Target: Transposase IS200-like domain-containing protein, from bacteria.

Target sequence: MPNDYIQLYVHLIWCTWDRLPLLTEDIESEVFAAIIAKCHELKTRVIALNGVADHIHLLVALPASLSVAKLVGQIKGASSHLIRKVLRPDKPFQWSGTYAAITVDPAAVERVAEYIRNQKRHHAAQCLRHEWEPLEALQTPLDFQSRRMDGCSDS

Starting minibinder sequence: MSEEEVKELLIKLIDKAVKEDKDIVKIKKKDSEEIRKLFPEKEEKEYKYDGNYSIIRRGSSILLKNKDGKTIAVLLSGDKLVLPGYVSYRRR

Modelled complex:
């Protein structure tokens, strides 16, 4: 019934493949537009969206009926398709296969949104919030490093 | 529909979206089709427009840019006009 009280806020972060600087300013507006349009199609309210050349931050109010995994898959798919088919068909593009999803306290939503809106300034000034930049955990090349460092063949 | 009429329609829709605090607004399908006829898909050419705005076709997308070269609206293939700057550099 329409009396449901849903306050689910998620901060989503994901990177380009290998953190290559693939999200250039000349395509950024169209990529963001595709993300916004897909969120709207999935009845997901976008609160803040920004990024730099190698990753995106998205803050949404998530509907109770939509999984985080479904949302991320849909927005990565729509934006990747646009880049590969329309914006830069001559070059490979790929998002990283991983993402971060961080719950946001309703009282903190505006602080996180403001951080996201100033993303380019934060990275330019190297003034980052560690709890909102889990990029190192996302970008560890686990399969390469784990297989070699586990050392079954090295020992 | 003329290029000036396209500009006026897009500005009107942007103003409506901003007044309603929305980052997206639907365009009538007939209007979207007429706009795409004026800006052929195979030309990556900027159509200058009274010095304050320009319109660029890029594949299936049409971009409205202000005089500083910033994209203020994107018309996607799905008949939706999106304001990407509205959520990235939201007013204070």
């Amino acid at each position: 019934m329409p009396n449901d009280y849903i306050q689910l806020y998620v901060h989503l972060i994901w990177c380009t493949w290998d953190r290559l600087p693939l999200l250039t300013e000349d395509i950024e507006s169209e990529v963001f537009a595709a993300i916004i349009a897909k969120c709207h199609e999935l009845k997901t309210r976008v609160i803040a969206l920004n990024g730099v050349a190698d990753h995106i931050h998205l803050l949404v109010a998530l509907p109770a009926s939509l999984s985080v995994a479904k949302l991320v898959g849909q927005i990565k798919g729509a934006s990747s398709h646009l880049i590969r088919k329309v914006l830069r068909p001559d070059k490979p593009f790929q998002w990283s296969g991983t993402y971060a999803a961080i719950t946001v306290d309703p009282a903190a939503v505006e602080r996180v949104a403001e951080y996201i809106r100033n993303q380019k300034r934060h990275h330019a000034a190297q003034c980052l919030r560690h709890e909102w930049e889990p990029l190192e955990a996302l970008q560890t090349p686990l399969d390469f490093q784990s297989r070699r460092m586990d050392g079954c063949s090295d020992s | 529909m003329s290029e000036e009429e396209v500009k006026e329609l897009l500005i009107k829709l942007i103003d409506k979206a901003v007044k309603e605090d929305k980052d997206i607004v639907k365009i009538k399908k007939k209007d979207s089709e007429e706009i795409r006829k004026l800006f052929p898909e195979k030309e990556e050419k900027e159509y200058k427009y009274d010095g304050n705005y320009s319109i660029i076709r890029r594949g299936s997308s049409i971009l409205l840019k202000n005089k500083d070269g910033k994209t203020i609206a994107v018309l996607l293939s799905g008949d939706k006009l999106v304001l990407p700057g509205y959520v990235s550099y939201r007013r204070r």

Nothing here is measured in a lab: the structures are computed, and each outcome is judged from the modelled interface.

## Variant 1: S61P/V87K

Binder Ser61, on a strand, only grazes target Glu30 and Leu82, while binder Val87, in a helix, rests on target Val46.

The variant performs about the same in silico, so the start remains the working design. Pro61 contacts target Glu30 and Val86, and Lys87 still meets Val46, probably through the hydrocarbon part of its side chain.

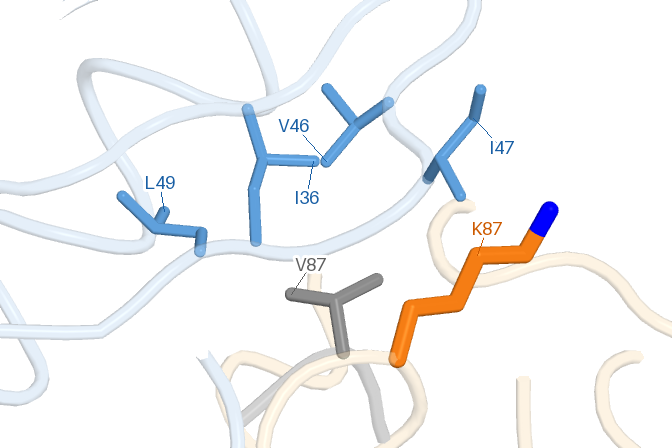
V87K near target Ile36, Val46, Ile47 and Leu49, with the old side chain gray, the new one orange and target residues blue. Dashes in these pictures mark polar contacts in a single prediction; only those that persist from model to model count as bonds in the text.

## Variant 2: S61K/V82I/V87A

Binder Ser61 and Val87 change again, along with Val82, a strand residue lying against Ala33 and Ile36 on a target helix.

This is a poorer predicted binder and is dropped. It cannot be placed reliably on the target, so its contacts are unknown. A charge near target Leu82, extra bulk at binder position 82 or a shorter side chain at 87 could each contribute.

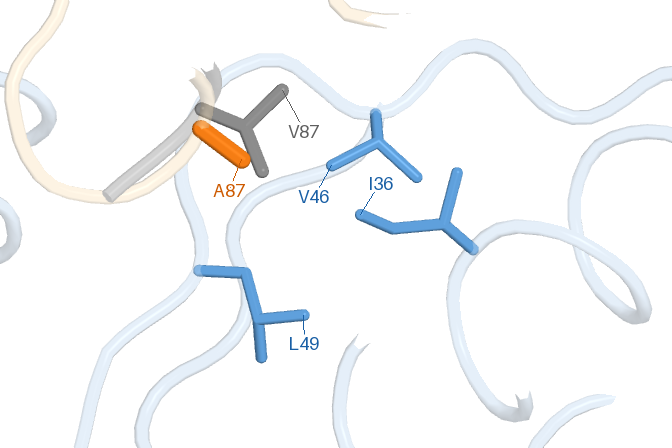
V87A beside target Ile36, Val46 and Leu49.

## Variant 3: L63E/V82A

Both changes fall on binder strands. Leu63 leans on target Glu30, and Val82 covers target Ala33 and Ile36.

The pair underperforms badly in silico and is discarded. No dependable binding geometry emerges. Glu63 would plausibly repel target Glu30, and Ala82 would cover less of the helix's nonpolar face.

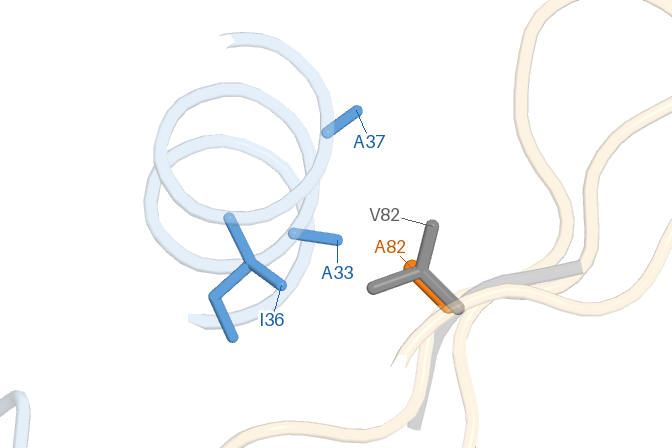
V82A with target Ala33, Ile36 and Ala37.

## Variant 4: S61Y/T71N/K80T

Binder Ser61 lightly touches target Glu30 and Leu82, and loop residue Thr71 sits against target Ser29. Binder Lys80, on a strand, has no lasting target contact.

The result is a far poorer predicted binder, and none of the changes is kept. Its position on the target is uncertain. Tyrosine may be too bulky at 61, and asparagine lacks threonine's methyl group, but neither effect is isolated.

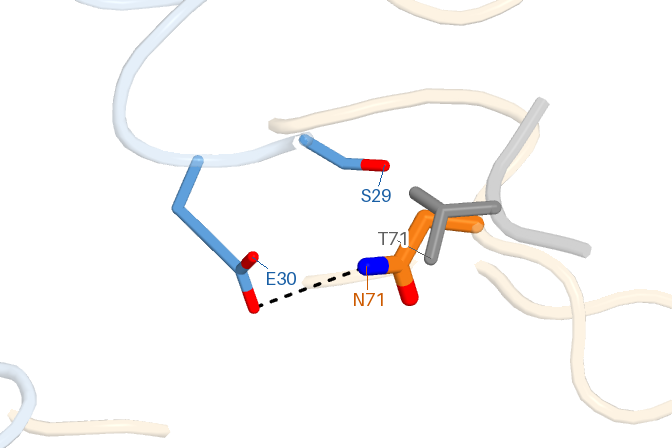
T71N next to target Ser29 and Glu30.

## Variant 5: I24Q/L83Y/R92Y

Binder Ile24, on the first strand, contacts target Ala37 and His40. In the binder's loops, Leu83 brushes target Ile36, and the terminal Arg92 lies near the like charge of target Arg117.

In silico the variant falls far short, and the start stays. No reliable complex is modelled, leaving the cause unclear. Any benefit from removing the charge repulsion is evidently outweighed.

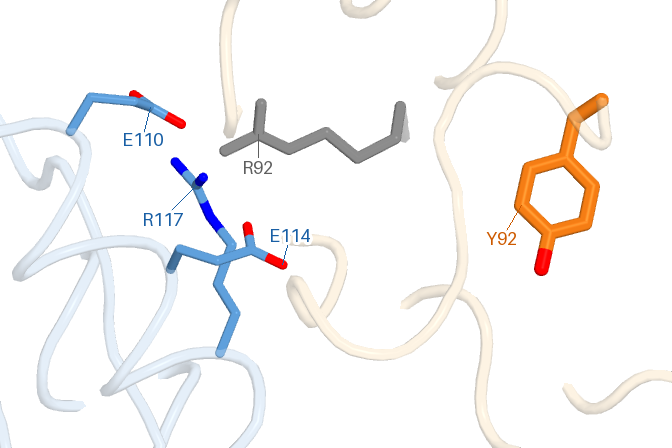
R92Y, with the variant laid onto the earlier design's pose, near target Glu110, Glu114 and Arg117.

## Variant 6: L63F/V74L/L76P

Binder Leu63 touches target Glu30, while Val74, on a strand, and Leu76, in the following loop, both lie against target Ala33.

This set underperforms by a wide margin in silico and is rejected. The model finds no convincing placement. Alanine's small side chain lets a partner approach closely, so larger residues may crowd this area, and proline may also distort the binder's loop.

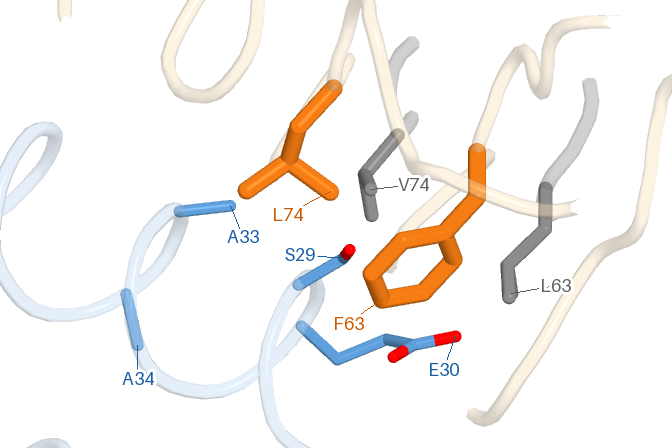
V74L and L63F facing target Ser29, Glu30, Ala33 and Ala34.

## Variant 7: K26V/S61L/S88T

Binder Lys26, on the first strand, makes no steady contact, and Ser61 just reaches target Glu30 and Leu82. Binder Ser88, in a helix, hydrogen-bonds to the backbone of Leu49 on a target strand.

The variant strongly outperforms the start in silico and becomes the working design. Leu61 contacts target Glu30, Leu82 and Val86. Thr88 keeps the Leu49 bond and adds contact with target Asn50. Binder Arg58 gains a hydrogen bond to the backbone of target Leu87, while Val26 stays off the interface.

Leucine likely fills a hydrophobic patch that serine left open, and threonine adds a methyl without giving up the hydroxyl. The credit belongs to the set as a whole.

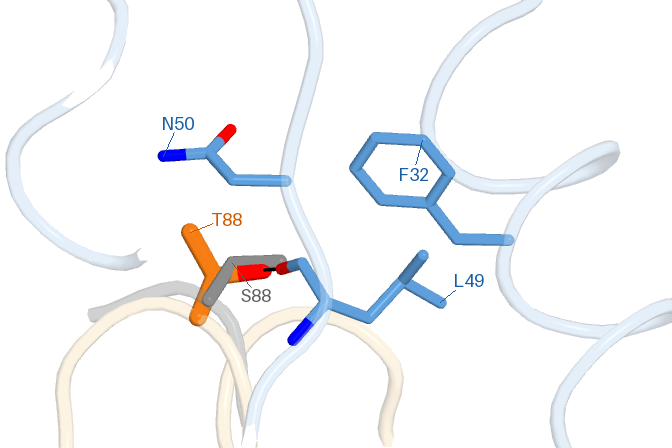
S88T among target Phe32, Leu49 and Asn50.

## Variant 8: I24R/V82I/V87S

Binder Ile24 meets target Ala37 and His40. Binder Val82 covers target Ala33 and Ile36, and Val87 now touches both Ile36 and Val46.

A poorer predicted binder results, so variant 7 remains the working design. Arg24 hydrogen-bonds to target His40 but leaves Ala37, which Ile82 now reaches. Ser87 forms a backbone hydrogen bond with target Leu49 but loses both hydrophobic contacts. Binder Thr71 gains a bond to Glu30, and Arg58 loses its bond to Leu87. The new polar contacts may not repay the lost cover over Ile36 and Val46.

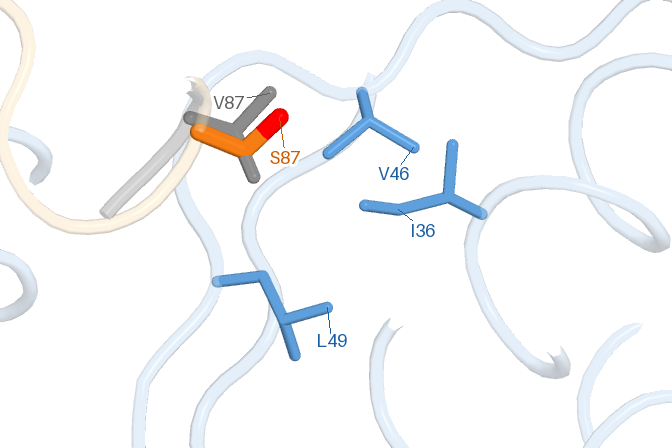
V87S alongside target Ile36, Val46 and Leu49.

## Variant 9: P84D/R92A

Binder Pro84, in the same helix as Val87 and Thr88, rests on target Ser29. Binder Arg92 only skims target Arg117.

The variant does much worse in silico and is set aside. Asp84 hydrogen-bonds to Ser29, and Ala92 has no steady contact. Further along the binder helix, Val87 loses target Val46, and Thr88 loses both Leu49 and Asn50. Proline's rigid ring may be what positions this helix against the target strand.

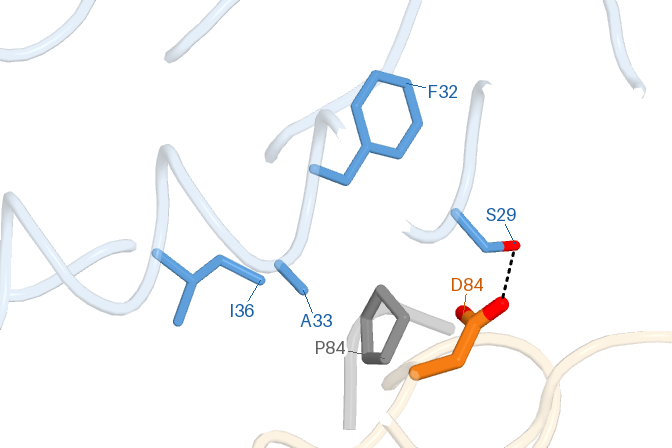
P84D with target Ser29, Phe32, Ala33 and Ile36.

## Variant 10: D23E/R58D

Binder Asp23, in a loop, contacts target Ile36. Binder Arg58, on a strand, forms a salt bridge with target Glu30, lies against target Leu87 and hydrogen-bonds to its backbone.

This is a much poorer predicted binder and is not carried forward. Its docking is too uncertain to show contacts. Charge reversal is the likelier cause, since Asp58 would face the acidic Glu30 and cannot donate arginine's hydrogen bonds, though D23E is not tested alone.

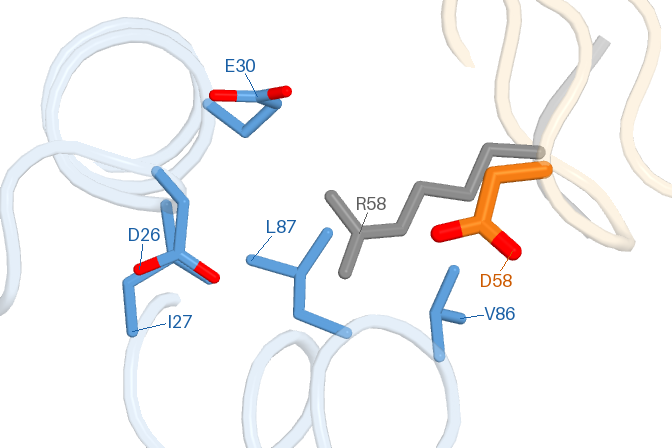
R58D, with the variant laid onto the earlier design's pose, near target Asp26, Ile27, Glu30, Val86 and Leu87.

## Variant 11: L61H/P84D/R91K

Binder Leu61 contacts target Glu30, Leu82 and Val86, and Pro84 sits on target Ser29. Binder Arg91, in the tail, grazes target Arg117.

The combination heavily underperforms in silico, and variant 7 stands. His61 hydrogen-bonds to Glu30 but loses Val86, Asp84 bonds to Ser29, and Lys91 forms a salt bridge with target Glu114. Meanwhile binder Val87 loses Ile36 and Val46, and Arg58 loses its Leu87 bond. Both variants carrying Asp84 part binder Val87 from target Val46, which strengthens the inference that proline supports this helix.

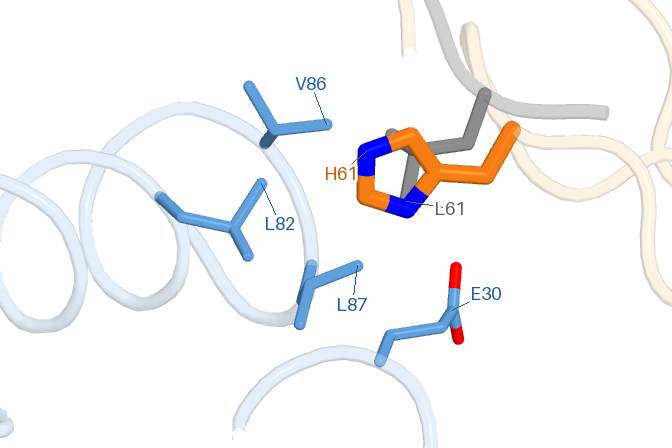
L61H among target Glu30, Leu82, Val86 and Leu87.

## Variant 12: I24L/S32A/K80R

Binder Ile24 lies against target Ala37 and His40, and Lys80 makes faint contact with target Ala37 and Glu41. Binder Ser32 sits in a helix with no steady target contact.

Here the variant is a better predicted binder, and it becomes the working design. Leu24 keeps the same partners, while Ala32 and Arg80 make no lasting contact. The contacts do not explain the gain, although alanine may stabilize the binder's own helix.

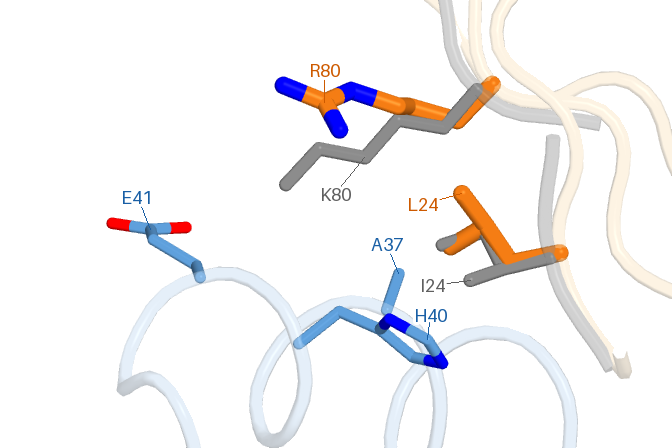
I24L and K80R near target Ala37, His40 and Glu41.

## Variant 13: R58Y/L63R/R92Q

Binder Arg58 now hydrogen-bonds to the backbone of target Asp26, pairs with Glu30 and touches Leu87. Binder Leu63 leans on Glu30, and Arg92 brushes target Glu110 and Arg117.

Performance in silico drops sharply, leaving variant 12 in place. Tyr58 contacts target Val86 and Leu87 without arginine's polar bonds, Arg63 takes over the Glu30 salt bridge, and Gln92 has no steady partner. Binder Leu61 also loses Val86. A salt bridge to Glu30 is apparently not enough, and the tyrosine ring may displace Leu61 from part of its patch.

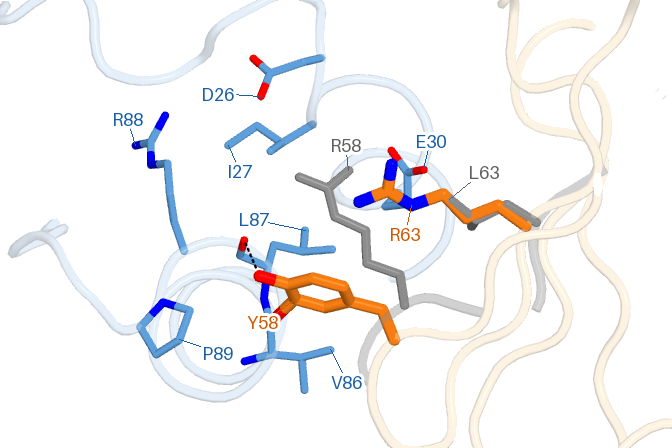
R58Y and L63R with target Asp26, Ile27, Glu30, Val86, Leu87, Arg88 and Pro89.

## Variant 14: K28S/L64F

Neither binder Lys28, in a loop, nor Leu64, on the strand carrying Leu61 and Leu63, has a steady target contact.

The variant underperforms in silico and is dropped. Both new residues stay off the target, yet binder Arg58 loses its bonds to Asp26 and Glu30, while Thr71 gains hydrogen bonds to target Ser29 and Glu30. The effect is presumably indirect, passing through the binder's fold.

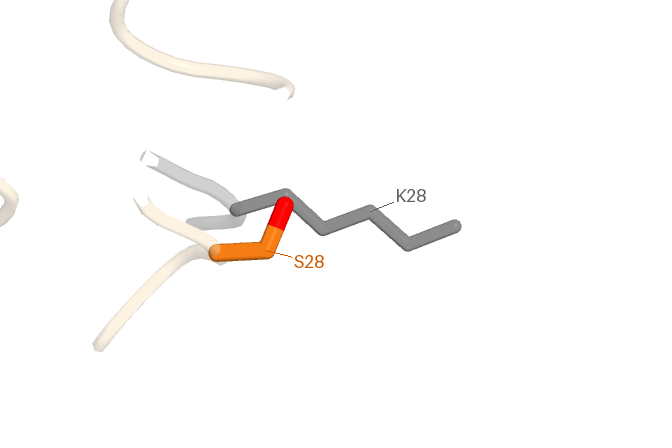
K28S, with no target residue close enough to be drawn.

## Variant 15: L24S/L64F

Binder Leu24 contacts target Ala37 and His40, and binder Leu64 makes no steady contact.

This variant outperforms the working design in silico and replaces it. Ser24 hydrogen-bonds to His40, and Phe64 stays off the target. Binder Leu76 gains target Ala34, and Thr71 again bonds to Glu30 as Arg58 releases Asp26 and Glu30.

That exchange also occurs in variant 14, so it probably follows from Phe64 and does not itself decide the outcome. The difference points to Ser24 helping, Ser28 hurting, or both. Serine may reach His40 without the bulk of glutamine or arginine.

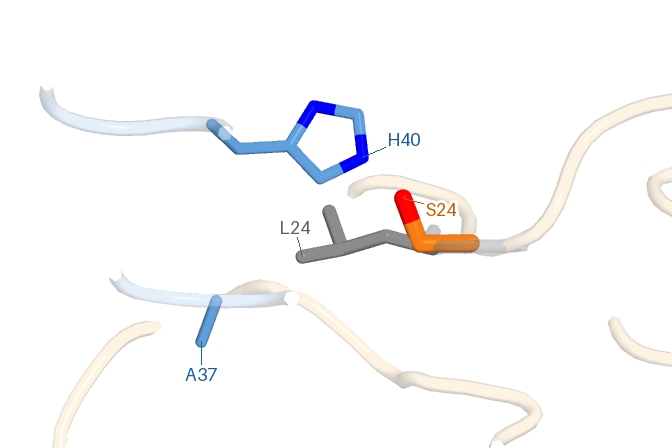
L24S beside target Ala37 and His40.

## What the predictions favor

Variant 15 is the best design overall and a far better predicted binder than the start. It carries I24S/K26V/S32A/S61L/L64F/K80R/S88T.

Final sequence: MSEEEVKELLIKLIDKAVKEDKDSVVIKKKDAEEIRKLFPEKEEKEYKYDGNYSIIRRGSLILFKNKDGKTIAVLLSGDRLVLPGYVTYRRR

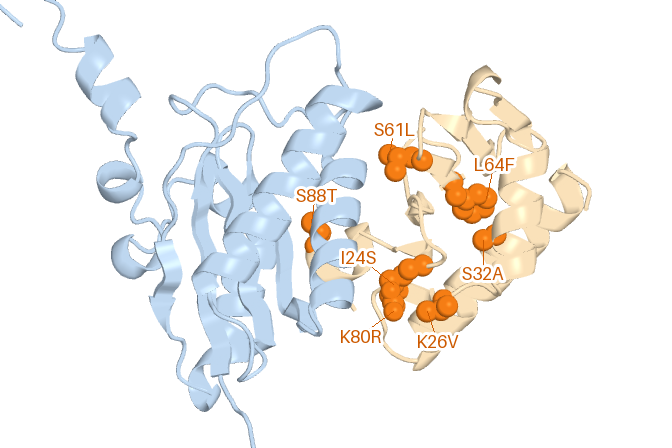
The final complex, with the target pale blue, the binder pale orange and side chains that differ from the start as orange spheres.

The predictions favor close nonpolar cover of the target helix around Ala33, Ile36 and Ala37, supplied by binder Val74, Leu76 and Val82. They also favor leucine at binder position 61, against target Leu82 and Val86, and at 63, against Glu30. In the binder helix, Pro84 meets target Ser29, Phe32 and Ala33, Val87 covers Ile36 and Val46, and Thr88 offers a hydroxyl to the Leu49 backbone.

Around this core, the favored polar contacts are binder Asp23 and Ser24 with target His40, Thr71 with Glu30, Tyr89 with Glu28, and Arg58 with the Leu87 backbone. Position 24 also accepts a branched hydrophobic residue. Arg58 is worth keeping, though its salt bridge appears dispensable.

Since every variant combines changes, the warnings are inferences. The predictions disfavor acidic residues at binder positions 58 and 63, aspartate at 84, aromatic or charged residues at 61 and 63, resizing Val82 and shrinking Val87. Above all, they disfavor buying a new hydrogen bond or salt bridge at the cost of hydrophobic contact in the core.